Changing a nanobody against a methylated-DNA--[protein]-cysteine S-methyltransferase

Target sequence, from unclassified Candidatus Omnitrophota and possibly one domain of the protein: MFEVPQQPVFFDFVKTPFGVFRIGATQTGVASIDFPRRWRVPKFRDKATRQVRGILKRTKDYLKYFSSRKSSPRNEPQIDWHFFTSFEERILRTLKKVPSGSVISYSALAKRAGIPRGARAVGNALNRNPIPILIPCHRVIRKNQDLGGYRMGHHWKQKLLKLEGFEVKV

Starting nanobody sequence: EVQLVESGGGLVQAGGSLRLSCAASGSNFSFIYSRWYRQAPGKQRELVASIYRNGIASYVDSVKGRFTISRDNAENTLYLQMNSLKPEDTAVYYCWDLILGGNFGEYWGQGTQVTVSS

Computed backbone of the complex, before any changes:
């Protein structure tokens, strides 16, 4: 039994060629990655533990390498899976196996995750993903090469796929 | 704008039960990491229970075995089942949720009064 009130999310910011991302982490792992916008930067980083600061640093390095079109980053940060249902985690862990430069359809991801008629459930899990890029929900498209939805907007989905070398149909 | 709204409070005799509910007023809200807090007259607000989206819950010692936090994802509602109520449980109860991702933030309810008579 663990003490309840002491698992805060710590936030930090990382400058990349795409702009400034906000990232969040707990002692267990990454909790969020938020796409660039105008941020008001709070000053709470001084209260993060060494473990949380390590996770945040690995996340910053990951995003810098990813956004600079370098090869797959080394030392991926851990994800804090406490913020996902077991159903969501199953889908999203399966999705993490889809490499950069490849895409998968909603129905194929559902089948690979062991829920072969669950394309709608996959879509819902992707829409609720607070950790894009590290969990590559942008790599899930419709069978007809239609991009489908993306919570952060179609322009980000197109940009991420193009960065990874996938040719987006016009 | 998302607002959390508690309900289910009221007056109950010691030994009784109440179920508190917390619903979001607004669209596209999902409970991610949720808590119930309470504030007794003249005291600081204190944590009562929390639940992660994966279902792992924890409680302060004073309510263990008596209170159960739960979430119904289909109804998008957070609950606190309170059994074996004691006069010292008298407080205003607040729900709280931490939203991750694009609409990041802490969201608080306005509170619901629970009064336990001896």
């Amino acid at each position: 039994m663990f003490e309840v009130p002491q698992q805060p999310v710590f936030f930090d910011f990382v400058k990349t060629p795409f702009g400034v991302f906000r990232i969040g982490a707990t002692q267990t792992g990454v909790a969020s990655i938020d796409f660039p916008r105008r941020w008001r930067v709070p000053k709470f980083r001084d209260k993060a533990t060494r473990q949380v600061r390590g996770i945040l640093k690995r996340t910053k390095d990951y995003l810098k390498y990813f956004s600079s079109r370098k090869s797959s980053p080394r030392n991926e940060p851990q994800i804090d899976w406490h913020f996902f249902t077991s159903f969501e985690e199953r889908i999203l862990r399966t999705l993490k196996k889809v490499p950069s430069g490849s895409v998968i359809s909603y129905s194929a991801l559902a089948k690979r995750a062991g829920i072969p008629r669950g394309a709608r459930a996959v879509g819902n899990a992707l829409n609720r993903n607070p950790i894009p890029i590290l969990i590559p929900c942008h790599r899930v498209i419709r069978k007809n090469q239609d991009l489908g939805g993306y919570r952060m907007g179609h322009h980000w989905k197109q940009k991420l796929l193009k960065l990874e070398g996938f040719e987006v149909k016009v | 704008e998302v607002q959390l709204v508690e309900s289910g409070g009221g007056l109950v005799q010691a030994g009784g039960s109440l179920r508190l509910s917390c619903a979001a007023s607004g669209s596209n809200f999902s409970f991610i990491y949720s808590r119930w807090y309470r504030q007794a007259p003249g005291k600081q607000r204190e944590l009562v229970a929390s639940i992660y989206r994966n279902g792992i819950a924890s409680y302060v010692d004073s309510v263990k075995g008596r209170f159960t936090i739960s979430r119904d994802n289909a109804e998008n509602t957070l609950y606190l089942q309170m059994n074996s109520l004691k006069p010292e449980d008298t407080a205003v109860y607040y729900c709280w949720d931490l939203i991750l991702g694009g609409n990041f933030g802490e969201y608080w309810g306005q509170g619901t009064q629970v009064t336990v008579s001896s």

Numbering is sequential along each chain, with no antibody scheme applied. All structures and outcomes here are expectations from a structure prediction model and may differ from real binding.

The site included the target's N-terminal stretch, a strand surface around Phe11 and Arg22, the loop from His82 to Thr85, and the area around Arg128 and Pro130. At the start, the binder's Ile32, Tyr33, Tyr52 and Arg53 gathered around target Phe83, while its CDR3 reached target Val9, Phe11, Arg22 and Arg37.

Trial 1 made G105N in CDR3, and predicted binding was stronger. The glycine had no steady contact, and the asparagine only grazed target Arg22, but the pose shifted. Binder Tyr33 and Arg35 came against target Pro8, and Arg35 hydrogen-bonded to the backbone of target Gln6. Binder Leu98 left target Val9, and binder Leu100 left target Ala31 and Phe83. The benefit probably came from this reseating. The change was kept.

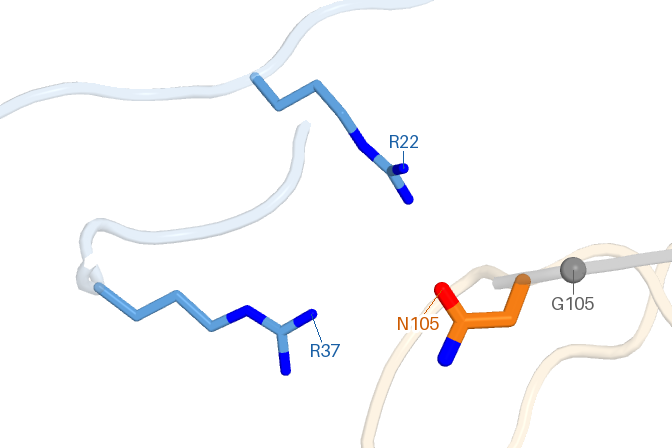
G105N near target Arg22 and Arg37, with the old side chain in gray, the new one in orange and target residues in blue. Each close-up shows one of several predicted models, with close polar atoms joined by dashes; the description keeps to bonds found in a majority of the models.

Trial 2 tried L100I in CDR3, which made the design much less likely to bind, by the model. Leucine had rested against target Arg128, Pro130 and Arg151, whereas isoleucine met target Ala31 and Phe83 in a shifted pose. Binder Arg35 and Trp96 lost target Pro8, and the bond to target Gln6 went too. The two side chains are equal in size, so shape probably mattered.

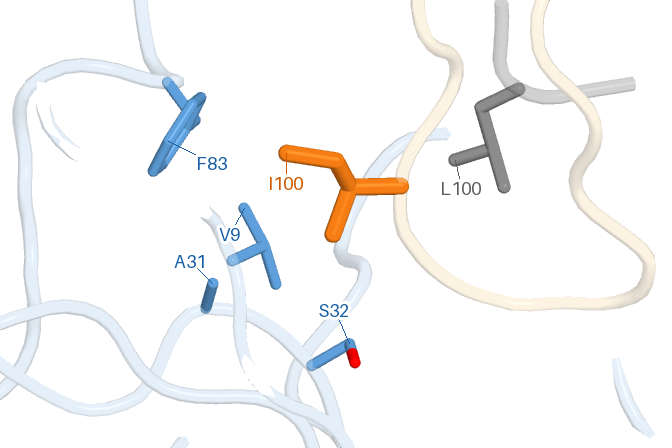
L100I with target Val9, Ala31, Ser32 and Phe83, the old binder laid onto the new pose.

Trial 3 put L100V at the same position, and the predicted effect was strongly negative. The model could not place this binder reliably. Valine is shorter than leucine and, like isoleucine, branches next to the backbone. Leucine's shape may be better at reaching the target's proline ring and the nonpolar stems of its arginines. Leu100 stayed.

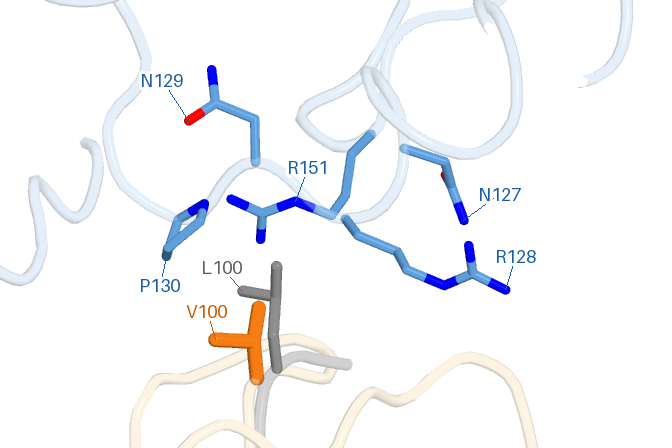
L100V beside target Arg128, Pro130 and Arg151.

With Y33M in CDR1, trial 4 gave much weaker predicted binding. Tyrosine had lain against both target Pro8 and Phe83, while methionine only brushed Phe83. A slim, flexible chain probably could not replace the broad face that tyrosine offered to these rings. Tyr33 stayed.

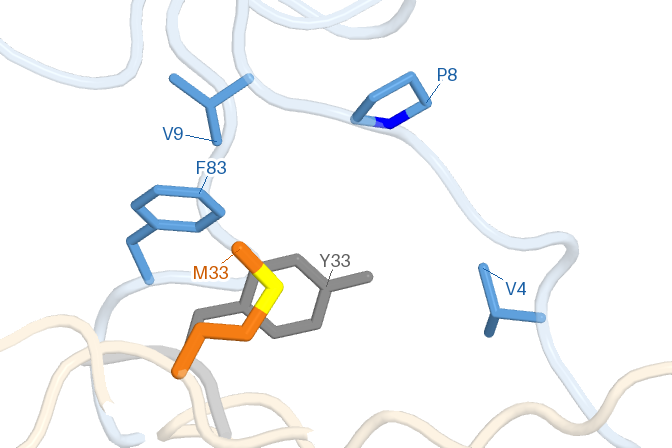
Y33M near target Pro8, Val9 and Phe83.

Trial 5 combined Y33F, S58R and L98P, and the design was far less likely to bind, by the model. Its placement was too uncertain to assign contacts. The changes removed the hydroxyl of Tyr33, put a long charged chain where CDR2's Ser58 had skimmed target Val4, and replaced a CDR3 leucine touching target Phe83 with backbone-constraining proline. Any could have been responsible, and none was kept.

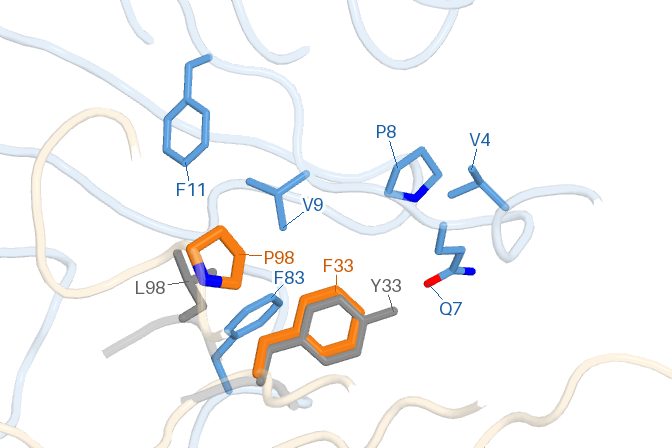
Y33F and L98P near target Pro8, Val9 and Phe83.

In trial 6, R53S, W96K and F104L together had a large negative predicted effect. No dependable pose emerged. Arg53 in CDR2 had run along target Phe83, Phe84 and Thr85 and formed a salt bridge with target Glu88, which serine cannot make. In CDR3, Trp96 had covered target Pro8, and Phe104 had touched target Phe11, Ser32, Phe83 and Pro130. The separate costs were unknown, and the set was dropped.

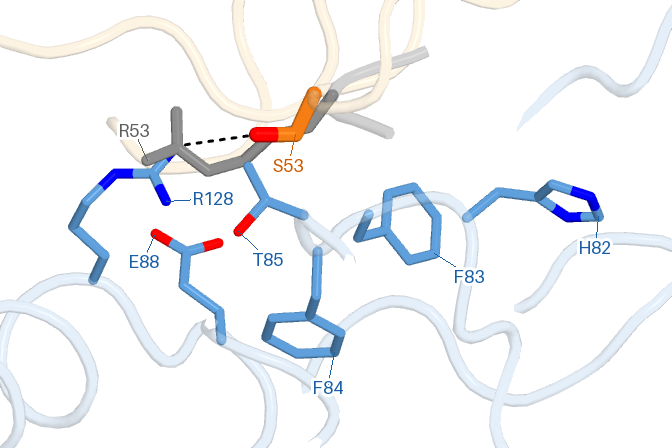
R53S beside target His82 to Thr85, Glu88 and Arg128.

Trial 7 made I32L in CDR1, and the design was more likely to bind, by the model. Isoleucine had touched target Phe83, and leucine held that contact while also reaching target Pro130. Binder Phe104 gained target Ala31 as well. Moving the branch outward apparently let the side chain span both nonpolar rings. The best design so far now carried G105N and I32L.

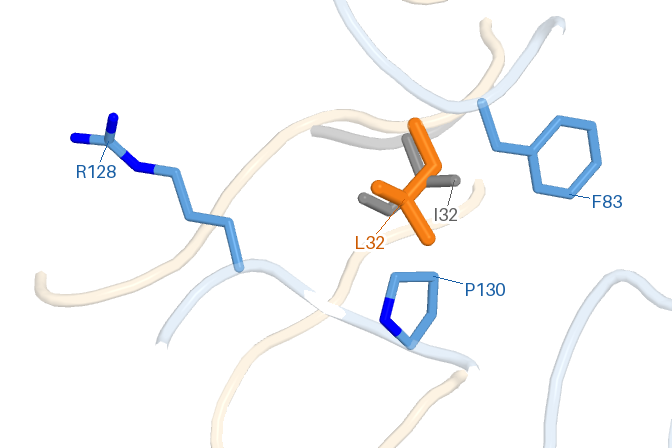
I32L with target Phe83, Arg128 and Pro130.

Trial 8 introduced N54M, L100D and F104N, and predicted binding was much weaker. The model found no reliable arrangement. Asn54 in CDR2 had sat against target His82, with a hydrogen bond between their backbones. The other two changes put polar groups in place of hydrophobic CDR3 contacts, a plausible cost even with target arginines near the new aspartate. No single cause was isolated, and all were discarded.

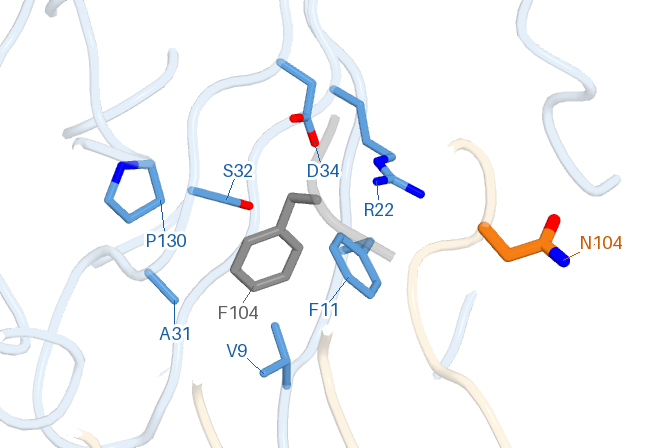
F104N with target Val9, Phe11, Ala31 and Pro130, the variant laid onto the earlier design's pose.

For S50I, R53N and N103D in trial 9, the predicted effect was strongly negative. The pose was again unresolved. Binder Ser50 and Asn103 had made only glancing contact with target Val4 and Arg37, respectively. Losing Arg53's length and its salt bridge to target Glu88 was therefore the likeliest cause, though the other changes could have contributed. None was kept.

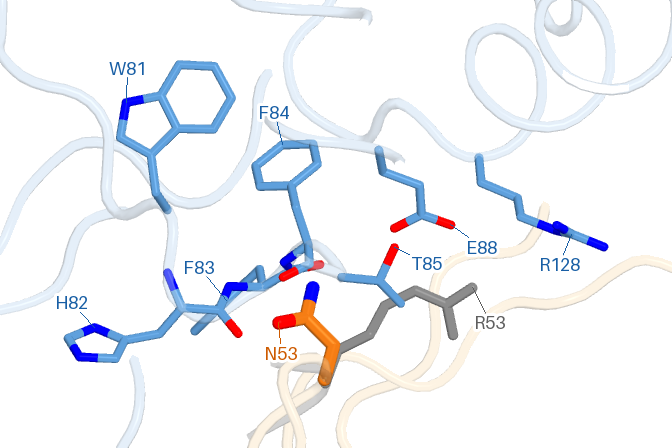
R53N near target His82, Phe83 and Glu88, the variant laid onto the earlier design's pose.

Trial 10 tested N103Y in CDR3, and predicted binding was about the same. Where asparagine had grazed target Arg37, tyrosine lay against target Asp34, Arg37 and Trp39, and the backbone of binder Phe104 gained a hydrogen bond to Asp34. The contacts did not explain why this brought no benefit. The change was not adopted.

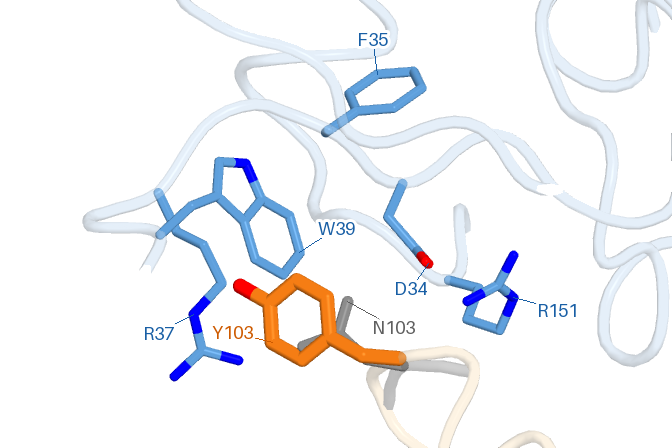
N103Y with target Asp34, Arg37 and Trp39.

Trial 11 brought together R35L, R53H and F104Y, leaving the design much less likely to bind, by the model. The pose shifted. Leu35 could not make arginine's side-chain hydrogen bonds to the backbone of target Pro5 and Gln6, and neither it nor Tyr104 held a steady contact. His53 hydrogen-bonded to target Arg128 but gave up the His82 to Thr85 loop and Glu88. Binder Leu47 and Trp96 also lost target Val4 and Pro8. New contacts to target Val9 and His82 apparently did not compensate, and the set was dropped.

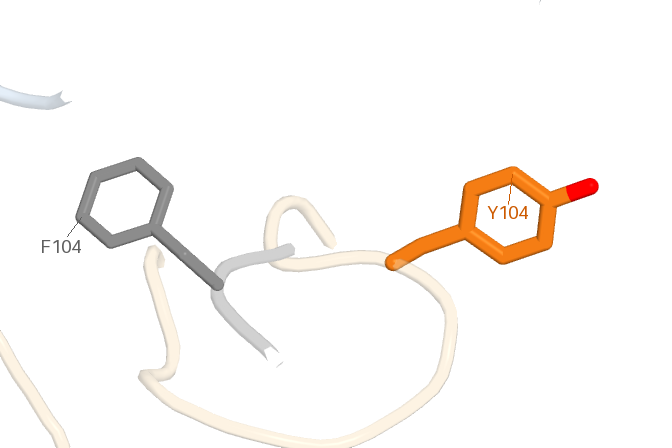
F104Y, with the old binder laid onto the new pose and no target residue close enough to draw.

Trial 12 applied L32I, G102P and N105G, and predicted binding was far weaker. This undid both accepted changes. Ile32 touched target Phe83 but not Pro130, binder Phe104 lost target Ala31, and Gly105 gave up the light touch on target Arg22. Pro102 kept glycine's backbone hydrogen bond to target Arg151. The reversions may account for the loss, but a cost from stiffening CDR3 could not be excluded. None was kept.

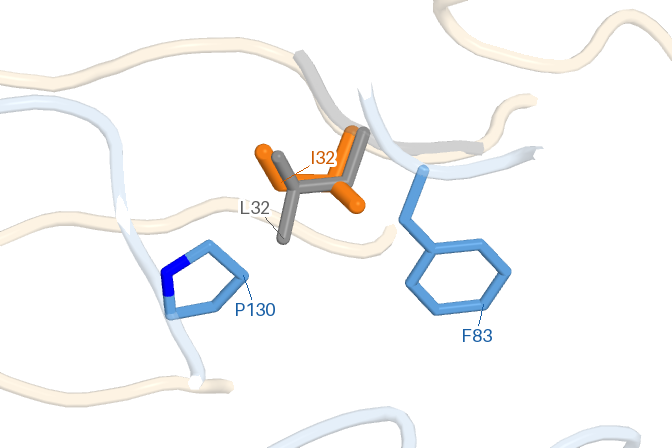
L32I with target Phe83 and Pro130.

Trial 13 made S30T, N103P and F104L, and the predicted effect was positive. In CDR1, Thr30 settled against target Arg128, which serine had only skimmed. Pro103 fitted against target Asp34, Arg37 and Trp39. Leu104 gave up most of phenylalanine's hydrophobic contacts, but kept target Ser32 and its backbone bond to Arg22, and added one to Asp34. Binder Leu98 regained target Val9, and binder Asn105 hydrogen-bonded to target Arg22. CDR3 may have seated better as a whole, though no single change could be credited. All three were carried forward.

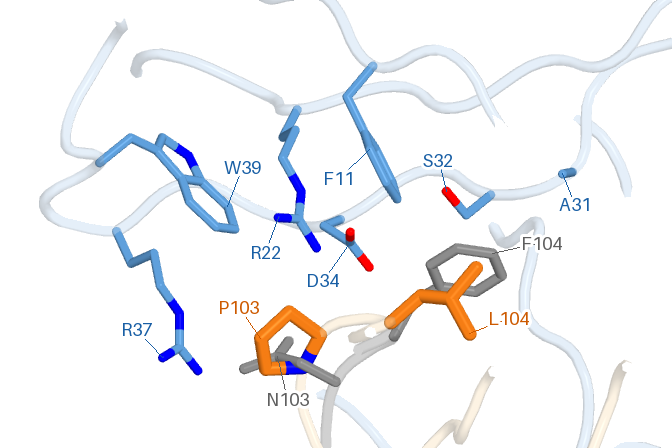
F104L and N103P with target Arg22, Ser32, Asp34, Arg37 and Trp39.

In trial 14, Y52F in CDR2 left predicted binding essentially unchanged. Phenylalanine lay against target His82 and Phe83 just as tyrosine had, suggesting that the ring did the work and the hydroxyl added little. Tyr52 stayed.

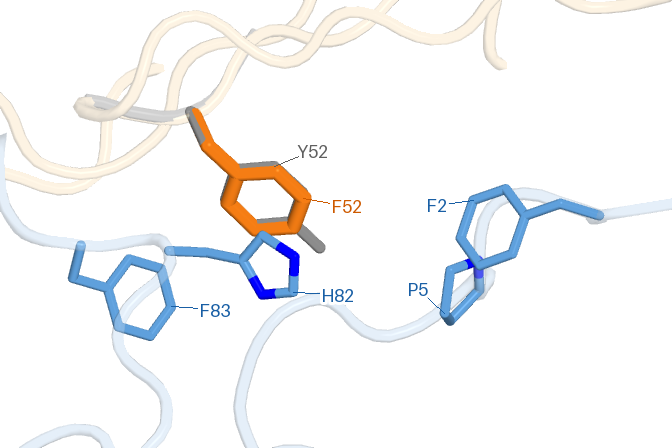
Y52F beside target His82 and Phe83.

Trial 15 made N105G alone, and the predicted effect was roughly neutral. The hydrogen bond from the asparagine to target Arg22 disappeared, while binder Leu104 picked up target Phe11. The asparagine that had helped in trial 1 seemed dispensable in this remodelled CDR3. The best design so far kept it nonetheless.

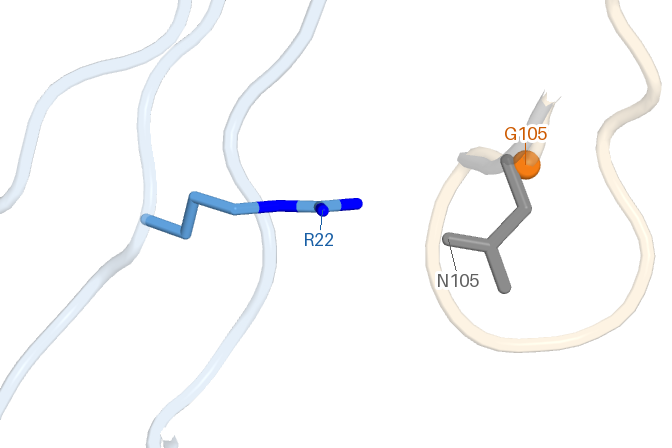
N105G next to target Arg22.

Trial 16 combined L100Y, P103V and L104W, and predicted binding was much weaker. Tyr100 kept leucine's partners and added a hydrogen bond to the backbone of target Asn129. However, Val103 and Trp104 both lost target Asp34, and Trp104 traded target Ser32 for Phe11. The backbone bond to target Arg151 moved from binder Gly102 to Gly101, binder Leu98 left target Val9, and binder Asn105 lost its bond to target Arg22. The larger rings and missing proline may have reshaped the loop. The set was dropped.

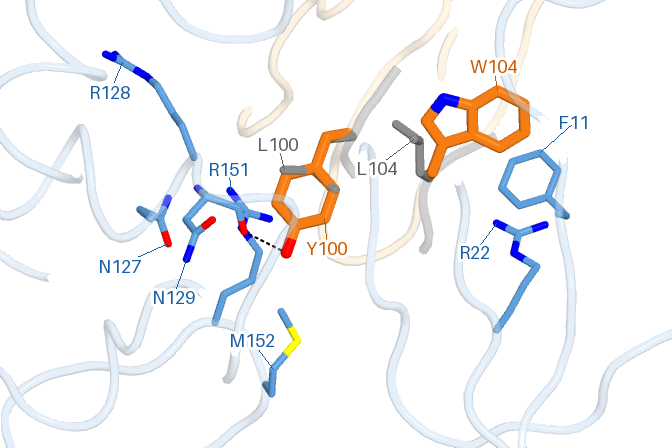
L104W and L100Y with target Phe11, Arg22, Arg128, Asn129 and Arg151.

The best design overall came from trial 13 and carried S30T, I32L, N103P, F104L and G105N. Its predicted binding was far stronger than that of the start, and its interface was modelled with confidence.

Final sequence: EVQLVESGGGLVQAGGSLRLSCAASGSNFTFLYSRWYRQAPGKQRELVASIYRNGIASYVDSVKGRFTISRDNAENTLYLQMNSLKPEDTAVYYCWDLILGGPLNEYWGQGTQVTVSS

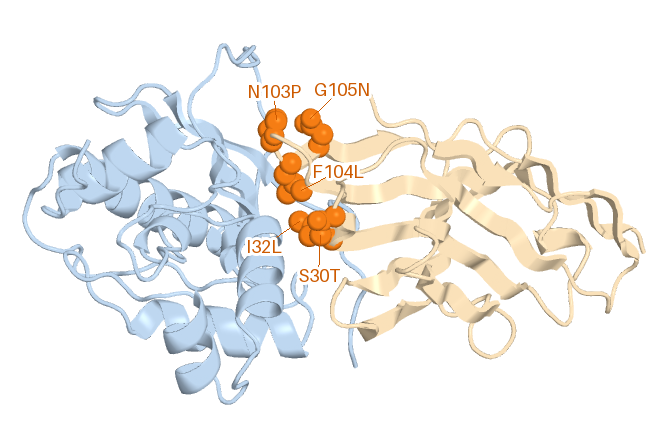
The final complex, with the target in pale blue, the binder in pale orange and side chains that differ from the start as orange spheres.

The predictions favored a binder that surrounded target Phe83 with nonpolar and aromatic side chains: leucine at 32, reaching on to target Pro130, tyrosine at 33, tyrosine or phenylalanine at 52, and leucine at 98. Binder Arg53 supplied length and a charge opposite target Glu88, and it joined Asn54 in backbone bonds to target His82. Binder Arg35 and Trp96 held the target's N-terminal stretch around Pro8. Every variant lacking Arg35, Arg53 or Trp96 fared much worse, though always with other changes present.

In CDR3, the model preferred leucine at 100, against target Arg128, Pro130 and Arg151. It also favored Pro103 and Leu104 along target Arg22, Asp34, Arg37 and Trp39, as a set with Thr30, while position 105 ultimately accepted asparagine or glycine. The clearest things to avoid were isoleucine or valine at 100 and methionine at 33. Larger CDR3 rings added some contacts without improving predicted binding, so the model appeared to favor fit over bulk.